Target, the transcriptional regulatory protein DegU: MTTVLIEDYALLRVAIQHVLERVRNAEDILAISPAHLLNMPGSINRPVELLVVGCSGVAEPDIGLLSQAMALFMPRLVLALYSVLDQSVMAACARAGVAGYLPKASSPDALAAAVSLVLAGGECYPQPAARLLGASQNPVQELRELTQRQEEILQLLVQGKTMREIGQHVGISVATVKSHARTLYWKLNARNQAEAAYIAVQMGLVRGSGKPGDST

Starting nanobody: QVQLQESGGGLVQAGGSLRLSCAASGNTFDTTSMGWFRQAPGKEREFVAAINLAFEVTYDADSVKGRFAISRDNAKNTVYLQMNSLKPEDTAVYYCAAIGGDRIMSIADDYDYWGQGTQVTVSS

Co-folded model of the target and the binder:
Amino acid sequence: MTTVLIEDYALLRVAIQHVLERVRNAEDILAISPAHLLNMPGSINRPVELLVVGCSGVAEPDIGLLSQAMALFMPRLVLALYSVLDQSVMAACARAGVAGYLPKASSPDALAAAVSLVLAGGECYPQPAARLLGASQNPVQELRELTQRQEEILQLLVQGKTMREIGQHVGISVATVKSHARTLYWKLNARNQAEAAYIAVQMGLVRGSGKPGDST
Amino acid sequence: QVQLQESGGGLVQAGGSLRLSCAASGNTFDTTSMGWFRQAPGKEREFVAAINLAFEVTYDADSVKGRFAISRDNAKNTVYLQMNSLKPEDTAVYYCAAIGGDRIMSIADDYDYWGQGTQVTVSS
Repeated sequence: MTTVLIEDYALLRVAIQHVLERVRNAEDILAISPAHLLNMPGSINRPVELLVVGCSGVAEPDIGLLSQAMALFMPRLVLALYSVLDQSVMAACARAGVAGYLPKASSPDALAAAVSLVLAGGECYPQPAARLLGASQNPVQELRELTQRQEEILQLLVQGKTMREIGQHVGISVATVKSHARTLYWKLNARNQAEAAYIAVQMGLVRGSGKPGDST
Repeated sequence: QVQLQESGGGLVQAGGSLRLSCAASGNTFDTTSMGWFRQAPGKEREFVAAINLAFEVTYDADSVKGRFAISRDNAKNTVYLQMNSLKPEDTAVYYCAAIGGDRIMSIADDYDYWGQGTQVTVSS
């Protein structure tokens, strides 16, 4: 399984590559600059599982880079990293099915967790300010108000199931699973699946489960 | 949930052209990519073309490259497959499909929603 990393800053590219190598049991990581991408041949004959793109925070160059990389590598999953959060880039990523949009300034452990989550079929997006202002001020009450479906999805999330596996298990679409998961994150005051699982275990709502993204 | 409706299939002579349409309805706001697959009798379903709706990046199978073009109507949830220079080997049932998740483009297993198919028959 091939992972492609596109990042302009050489030291950061090496650092991110090392994080990817530790998370992936996959043998192939191609780490290149945006300039190298522009000079590549028009196609590549290897399946790309994960494309990681370092974005600058300037919308039109960032969208162009994402589009070019997606066209060349035809990836199954995309993770975008930003120096500066740009709302239009983030919205375009979400509409495109990019699995996450997170800071280049993330710690190695946070980046590793985000990559593991994305590989397991989760998503990792920043919580917008308007959503934070609407976040529950009483998470204990919100947890008591979980629907039966939301409780079922929470149990599966804690077990490390992917969004697709959850949809198959409960008989709903991946899009519907993601909609439920976003509501669960709001109710738990969680920013992503990993944080939601941690909060649920800490509050005694579910039993601690095995590792998300366990190789098999 | 998304419903997909194909149209535009039929009988055509070799060298001819057809345009397939696929209209998406229902809860389509999370639909990220749409595409076309085909299945000839006795064969496995084969990827033909796909488009990522947000970036409008297109993908074509090698077997149809240069002859088929996928496109979309930005005002509607509709994608088209323009099929030119048709060959008898293109005879198949053509299925529209859509991804409602976090995958960009891939194999049939990544597609969540499927149409019922439209027959394309290319006579020699």

All structures and binding outcomes here were predicted by computation, and none was measured.

## Trial 1: D30G+M105A

D30G+M105A was predicted to be helpful, and the variant became the current lead. In the binder's CDR1, Gly30 gave up a faint contact with target Arg182. In CDR3, Met105 had rested on target Met74, whereas the smaller Ala105 only grazed target Pro75 and Arg76. Binder Arg103 also escaped the like charge of target Arg164, which may have helped, but neither edit could be credited separately.

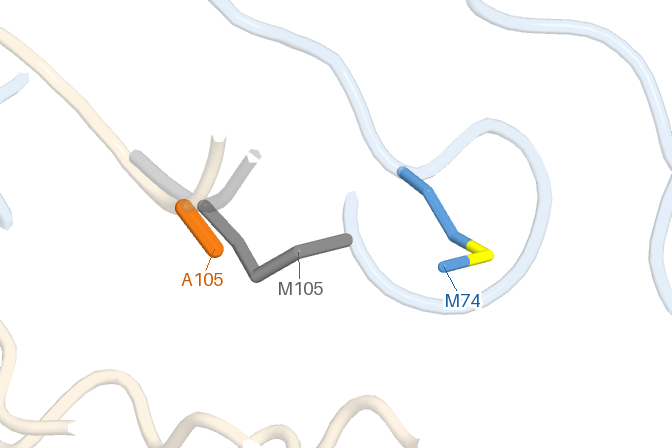
M105A beside target Met74, with the old side chain in gray, the new one in orange and the target in blue. In every panel, a dashed line is a polar contact in that particular model; a bond that most other predictions lack is treated as absent in the text.

## Trial 2: S106E

The predicted effect of S106E was strongly negative. Ser106 in CDR3 had only brushed target Arg76, yet with glutamate the binder could not be placed reliably. So light a contact did not explain a loss this large.

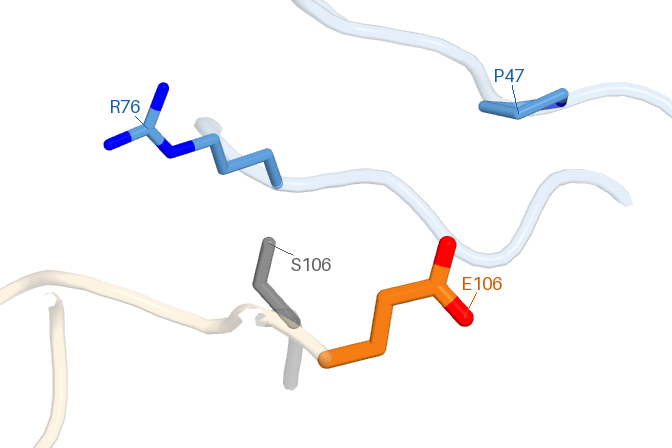
S106E laid onto the earlier pose, near target Pro47 and Arg76.

## Trial 3: I104N+D110G

With I104N+D110G, the modelled interaction got much weaker, and no dependable pose emerged. In CDR3, Ile104 had nestled against target Met70, Val78 and Gly97 while hydrogen bonding backbone to backbone with target Arg76. Binder Asp110 had formed a salt bridge with that same arginine. Polar asparagine probably suited the hydrophobic patch poorly, although that edit was never tried alone.

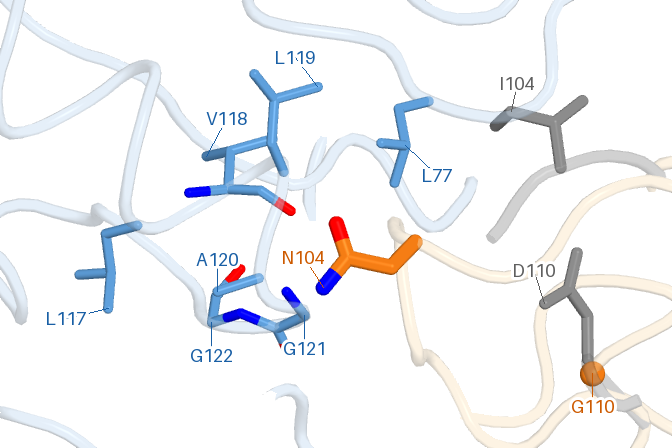
I104N+D110G laid onto the earlier pose, with target Leu77 and Leu117 through Gly122.

## Trial 4: D112E

D112E was predicted to be harmful. Asp112 in CDR3 had lain against target Ala175, and glutamate, with the same charge but one more carbon, found no lasting partner. A new contact between binder framework residue Phe47 and target Met74 apparently did not compensate.

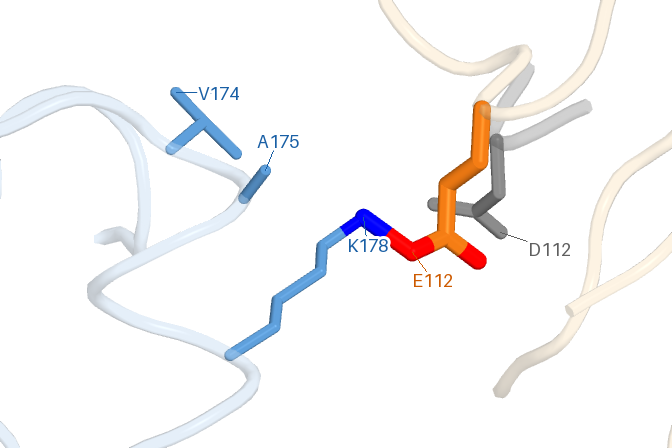
D112E with target Val174, Ala175 and Lys178.

## Trial 5: D102P

D102P made the modelled interaction much stronger and joined the current lead. Asp102 in CDR3 had touched target Ala99 and formed a salt bridge with target Lys178, but it also sat near the negative charge of target Glu123. In a shifted pose, proline packed against both Ala99 and Glu123, while binder Phe47 and Ala105 gained contact with target Met74. Relief of charge repulsion, perhaps with a stiffer loop, plausibly outweighed the lost salt bridge.

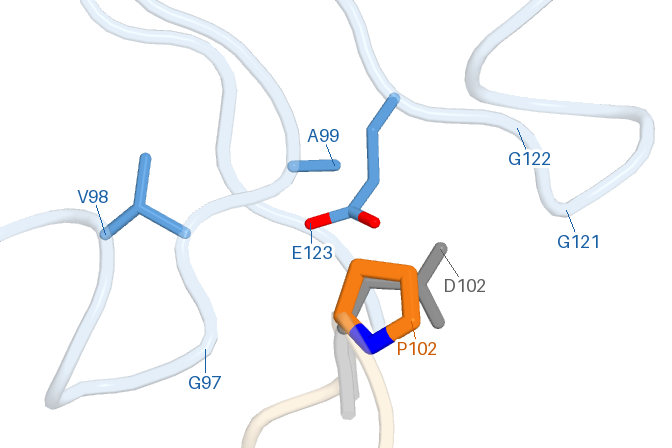
D102P with target Ala99, Glu123 and their neighbours, the old binder laid onto the new pose.

## Trial 6: P102D+D110E

P102D+D110E had a large negative predicted effect. Binder Asp102 recovered its salt bridge to target Lys178, and binder Glu110 kept the one to target Arg76. However, the pose moved, and binder Ala105 lost both its contact with target Met74 and its backbone hydrogen bond to target Pro75. Given trial 5, removing the proline was the likely main cause.

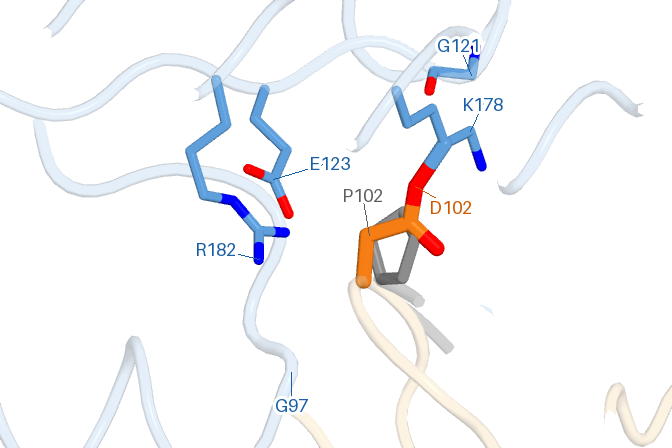
P102D with target Glu123, Lys178 and Arg182, the old binder laid onto the new pose.

## Trial 7: F29H+A105S

F29H+A105S was predicted to be very harmful. Phe29 in CDR1 had leaned on target Leu188 and Met203, but the more polar histidine held neither. As the pose changed, binder Ser105 merely skimmed target Arg76, without alanine's links to target Met74 and Pro75. Added polarity at either position could have been responsible.

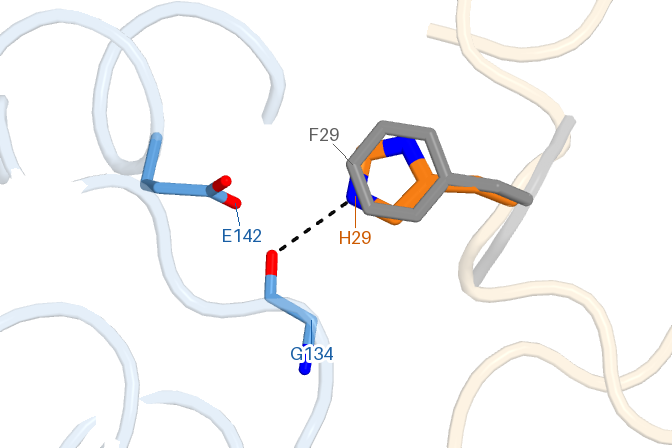
F29H with target Gly134 and Glu142, the old binder laid onto the new pose.

## Trial 8: F55Y+V57S

The modelled interaction became far weaker with F55Y+V57S, and the binder's placement was uncertain. In CDR2, Phe55 had covered a hydrophobic surface formed by the target's helical residues Ile63, Leu66, Met70, Ala92 and Ala96. Binder Val57 had met target Ser67 and Ala71. Each edit introduced a hydroxyl group, which may have been costly to bury there.

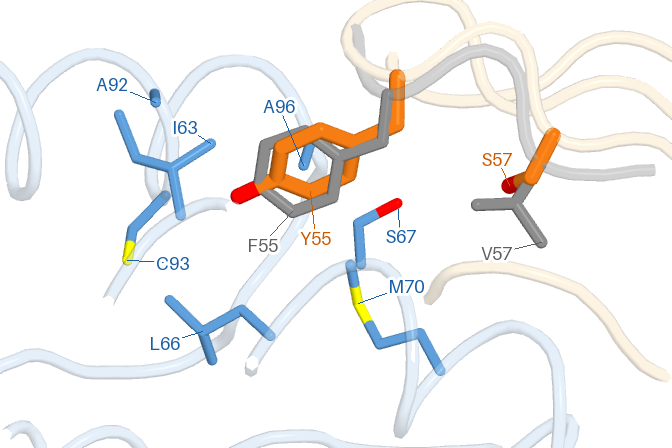
F55Y+V57S among target Ile63, Leu66, Ser67, Met70, Ala92 and Ala96.

## Trial 9: T32I

For T32I, the predicted effect was negative. Isoleucine at this CDR1 position touched target Ala96 and Gly97, just as threonine had. Two backbone hydrogen bonds disappeared, however, from binder Arg103 to target Gly97 and from binder Ala105 to target Pro75. The bulkier side chain may have nudged CDR3 out of position.

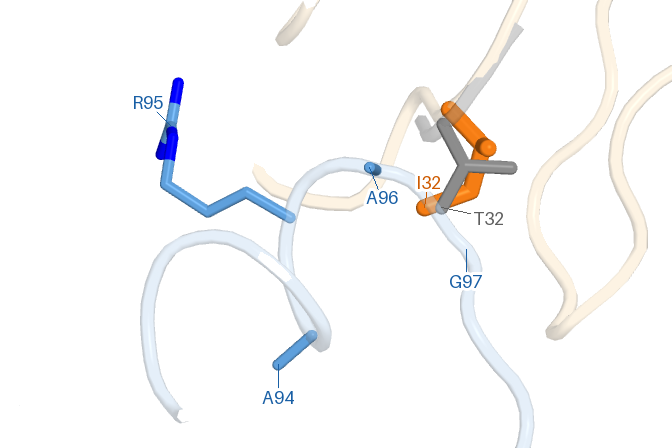
T32I beside target Ala94 through Gly97.

## Trial 10: G30R+R103N

G30R+R103N weakened the modelled interaction greatly. Binder Arg30 made only a glancing contact with target Glu123. In CDR3, Arg103 had shared a backbone hydrogen bond with target Gly97, whereas Asn103 just brushed target Arg76, Leu77 and Gly97 in an altered pose. Losing that bond may have mattered, but the two edits were not separated.

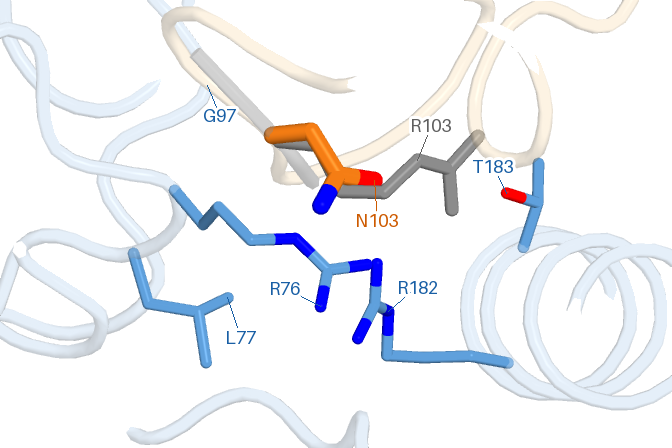
R103N with target Arg76, Leu77 and Gly97, the old binder laid onto the new pose.

## Trial 11: A54Y

A54Y was predicted to be harmless but brought no clear gain, so it was not kept. Tyrosine at this CDR2 position preserved alanine's contacts with target Arg95 and Ala96 and also reached target Ala92. Meanwhile, binder Phe55 lost contact with that residue and binder Asn52 stopped packing against target Ala96, suggesting an even trade.

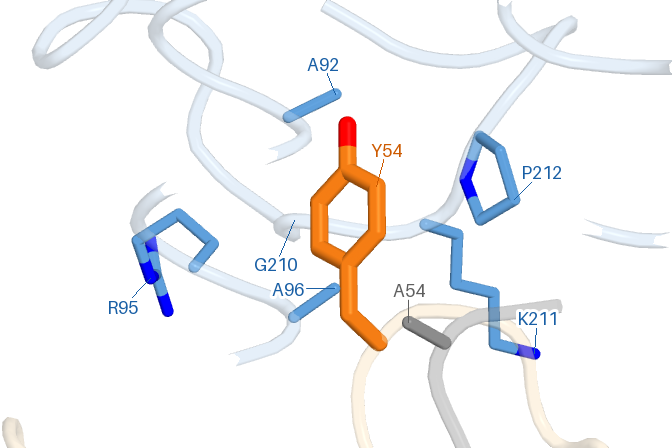
A54Y beside target Ala92, Arg95 and Ala96.

## Trial 12: F55R

F55R was predicted to be highly harmful and left no trustworthy pose. It put a charged side chain where binder Phe55 had sat against target Ile63, Leu66, Met70, Ala92 and Ala96. These nonpolar residues presumably offered nothing to offset burying a charge.

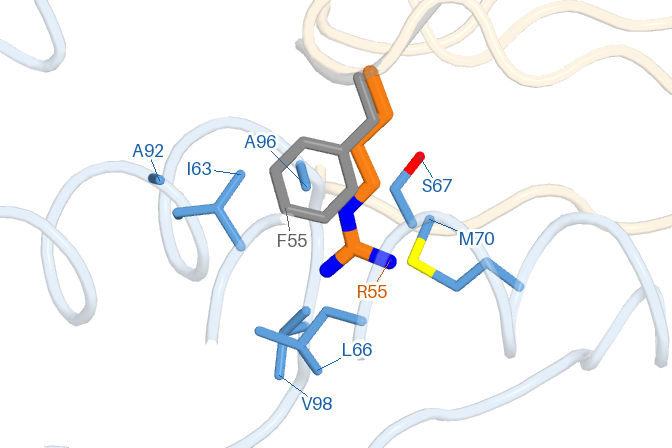
F55R laid onto the earlier pose, among target Ile63, Leu66, Met70, Ala92 and Ala96.

## Trial 13: L53D

With L53D, the predicted effect was strongly negative. Neither leucine nor aspartate at this CDR2 position made a persistent target contact, although the pose shifted and binder Phe55 reached target Cys93. The contacts left the loss unexplained.

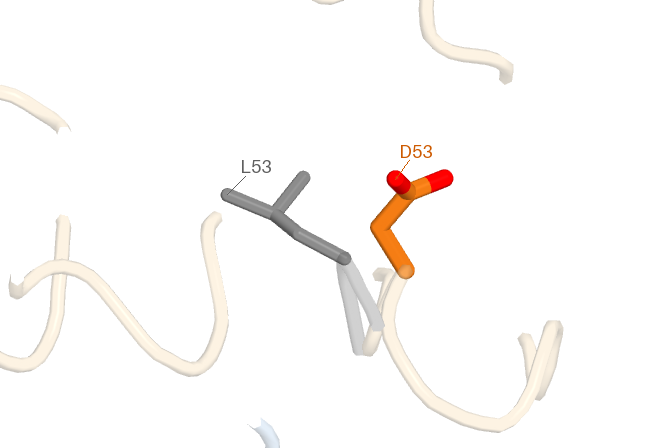
L53D with the old binder laid onto the new pose and no target residue near enough to draw.

## Trial 14: Y59W

The modelled interaction got stronger with Y59W, which was carried into the current lead. Tyr59 in CDR2 had lain against target Met70 and Met74 and hydrogen bonded to the backbone of Met70. Tryptophan retained all of this and added a hydrogen bond to the backbone of target Ala71. Its broad ring and NH donor probably fitted this methionine-rich spot better.

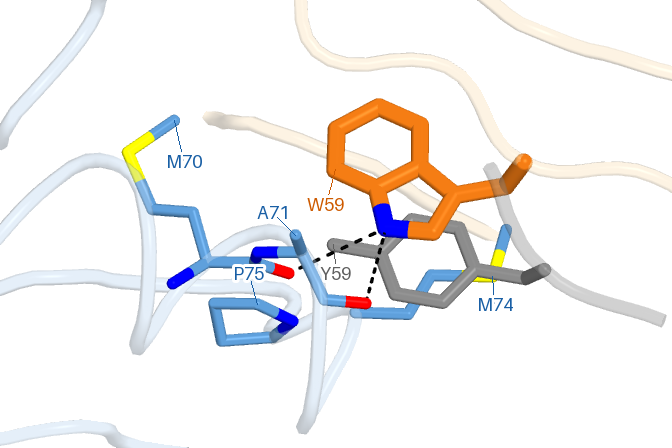
Y59W with target Met70, Ala71, Met74 and Pro75.

## Trial 15: D110N

D110N left the modelled interaction essentially unchanged and was not adopted. Binder Asn110 lost the salt bridge to target Arg76, while in a shifted pose binder Trp59 met target Ala71 and binder Ile107 met target Met74. Either the salt bridge contributed little or the new packing made up for it.

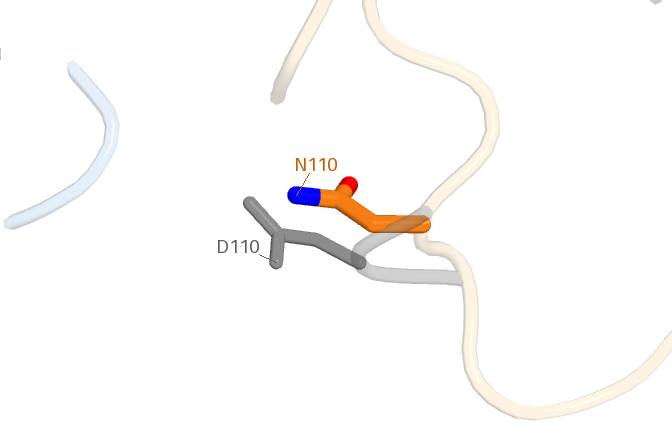
D110N with the old binder laid onto the new pose and no target residue within drawing distance.

## Trial 16: G30S

The predicted effect of G30S was neutral, and the current lead kept its glycine. Neither residue at this CDR1 position engaged the target consistently, which may explain why the small change was tolerated.

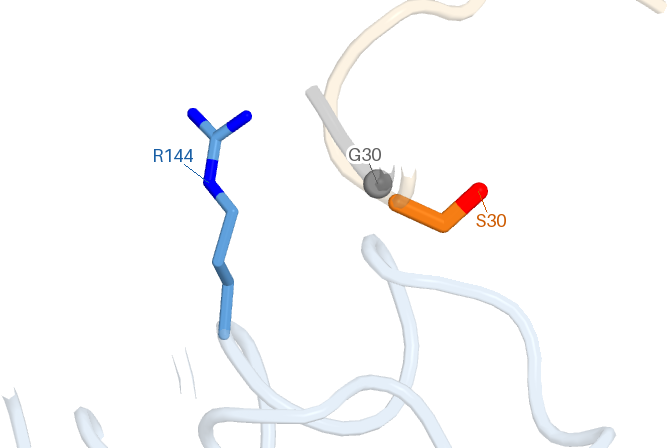
G30S with target Arg144.

## The resulting design

The best design combined D30G+M105A+D102P+Y59W, and its modelled interaction was much stronger than that of the starting nanobody.

Its sequence: QVQLQESGGGLVQAGGSLRLSCAASGNTFGTTSMGWFRQAPGKEREFVAAINLAFEVTWDADSVKGRFAISRDNAKNTVYLQMNSLKPEDTAVYYCAAIGGPRIASIADDYDYWGQGTQVTVSS

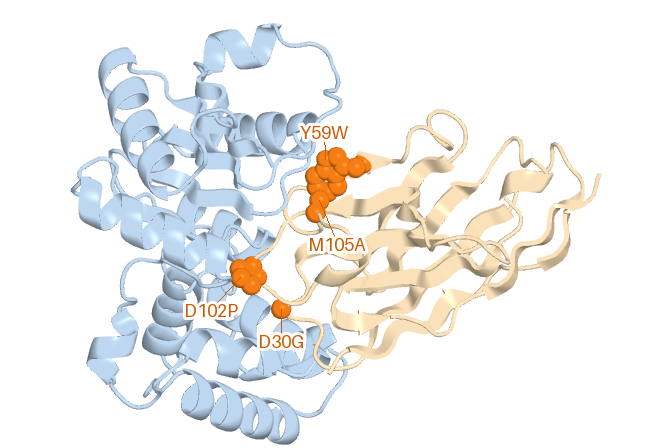
The whole final complex, with the target in pale blue, the binder in pale orange and the side chains that differ from the start as orange spheres.

## What DegU wanted from a binder

The predictions favored a largely hydrophobic interface secured by hydrogen bonds to the target's backbone. In CDR2, this meant the nonpolar ring of Phe55 on the helical surface around target Leu66, Met70 and Ala96, with binder Val57 alongside. Binder Trp59 supplied a large ring and a donor near target Met70, Ala71 and Met74, and binder Asn52 bonded to the backbone of target Ala96.

In CDR3, they favored uncharged Pro102 beside target Glu123 and hydrophobic Ile104 against target Met70 and Val78. Binder Arg103, Ile104 and the small Ala105 paired their backbones with target Gly97, Arg76 and Pro75, respectively. The binder had some latitude at positions 30 (glycine or serine), 54 (alanine or tyrosine) and 110 (aspartate or asparagine).

The predictions argued against acidic residues at binder positions 53, 102 and 106, arginine at 55, isoleucine at 32 and glutamate at 112. More polar replacements at 29, 55, 57, 104 and 105 also fared badly, as did G30R+R103N, though that evidence came from paired edits.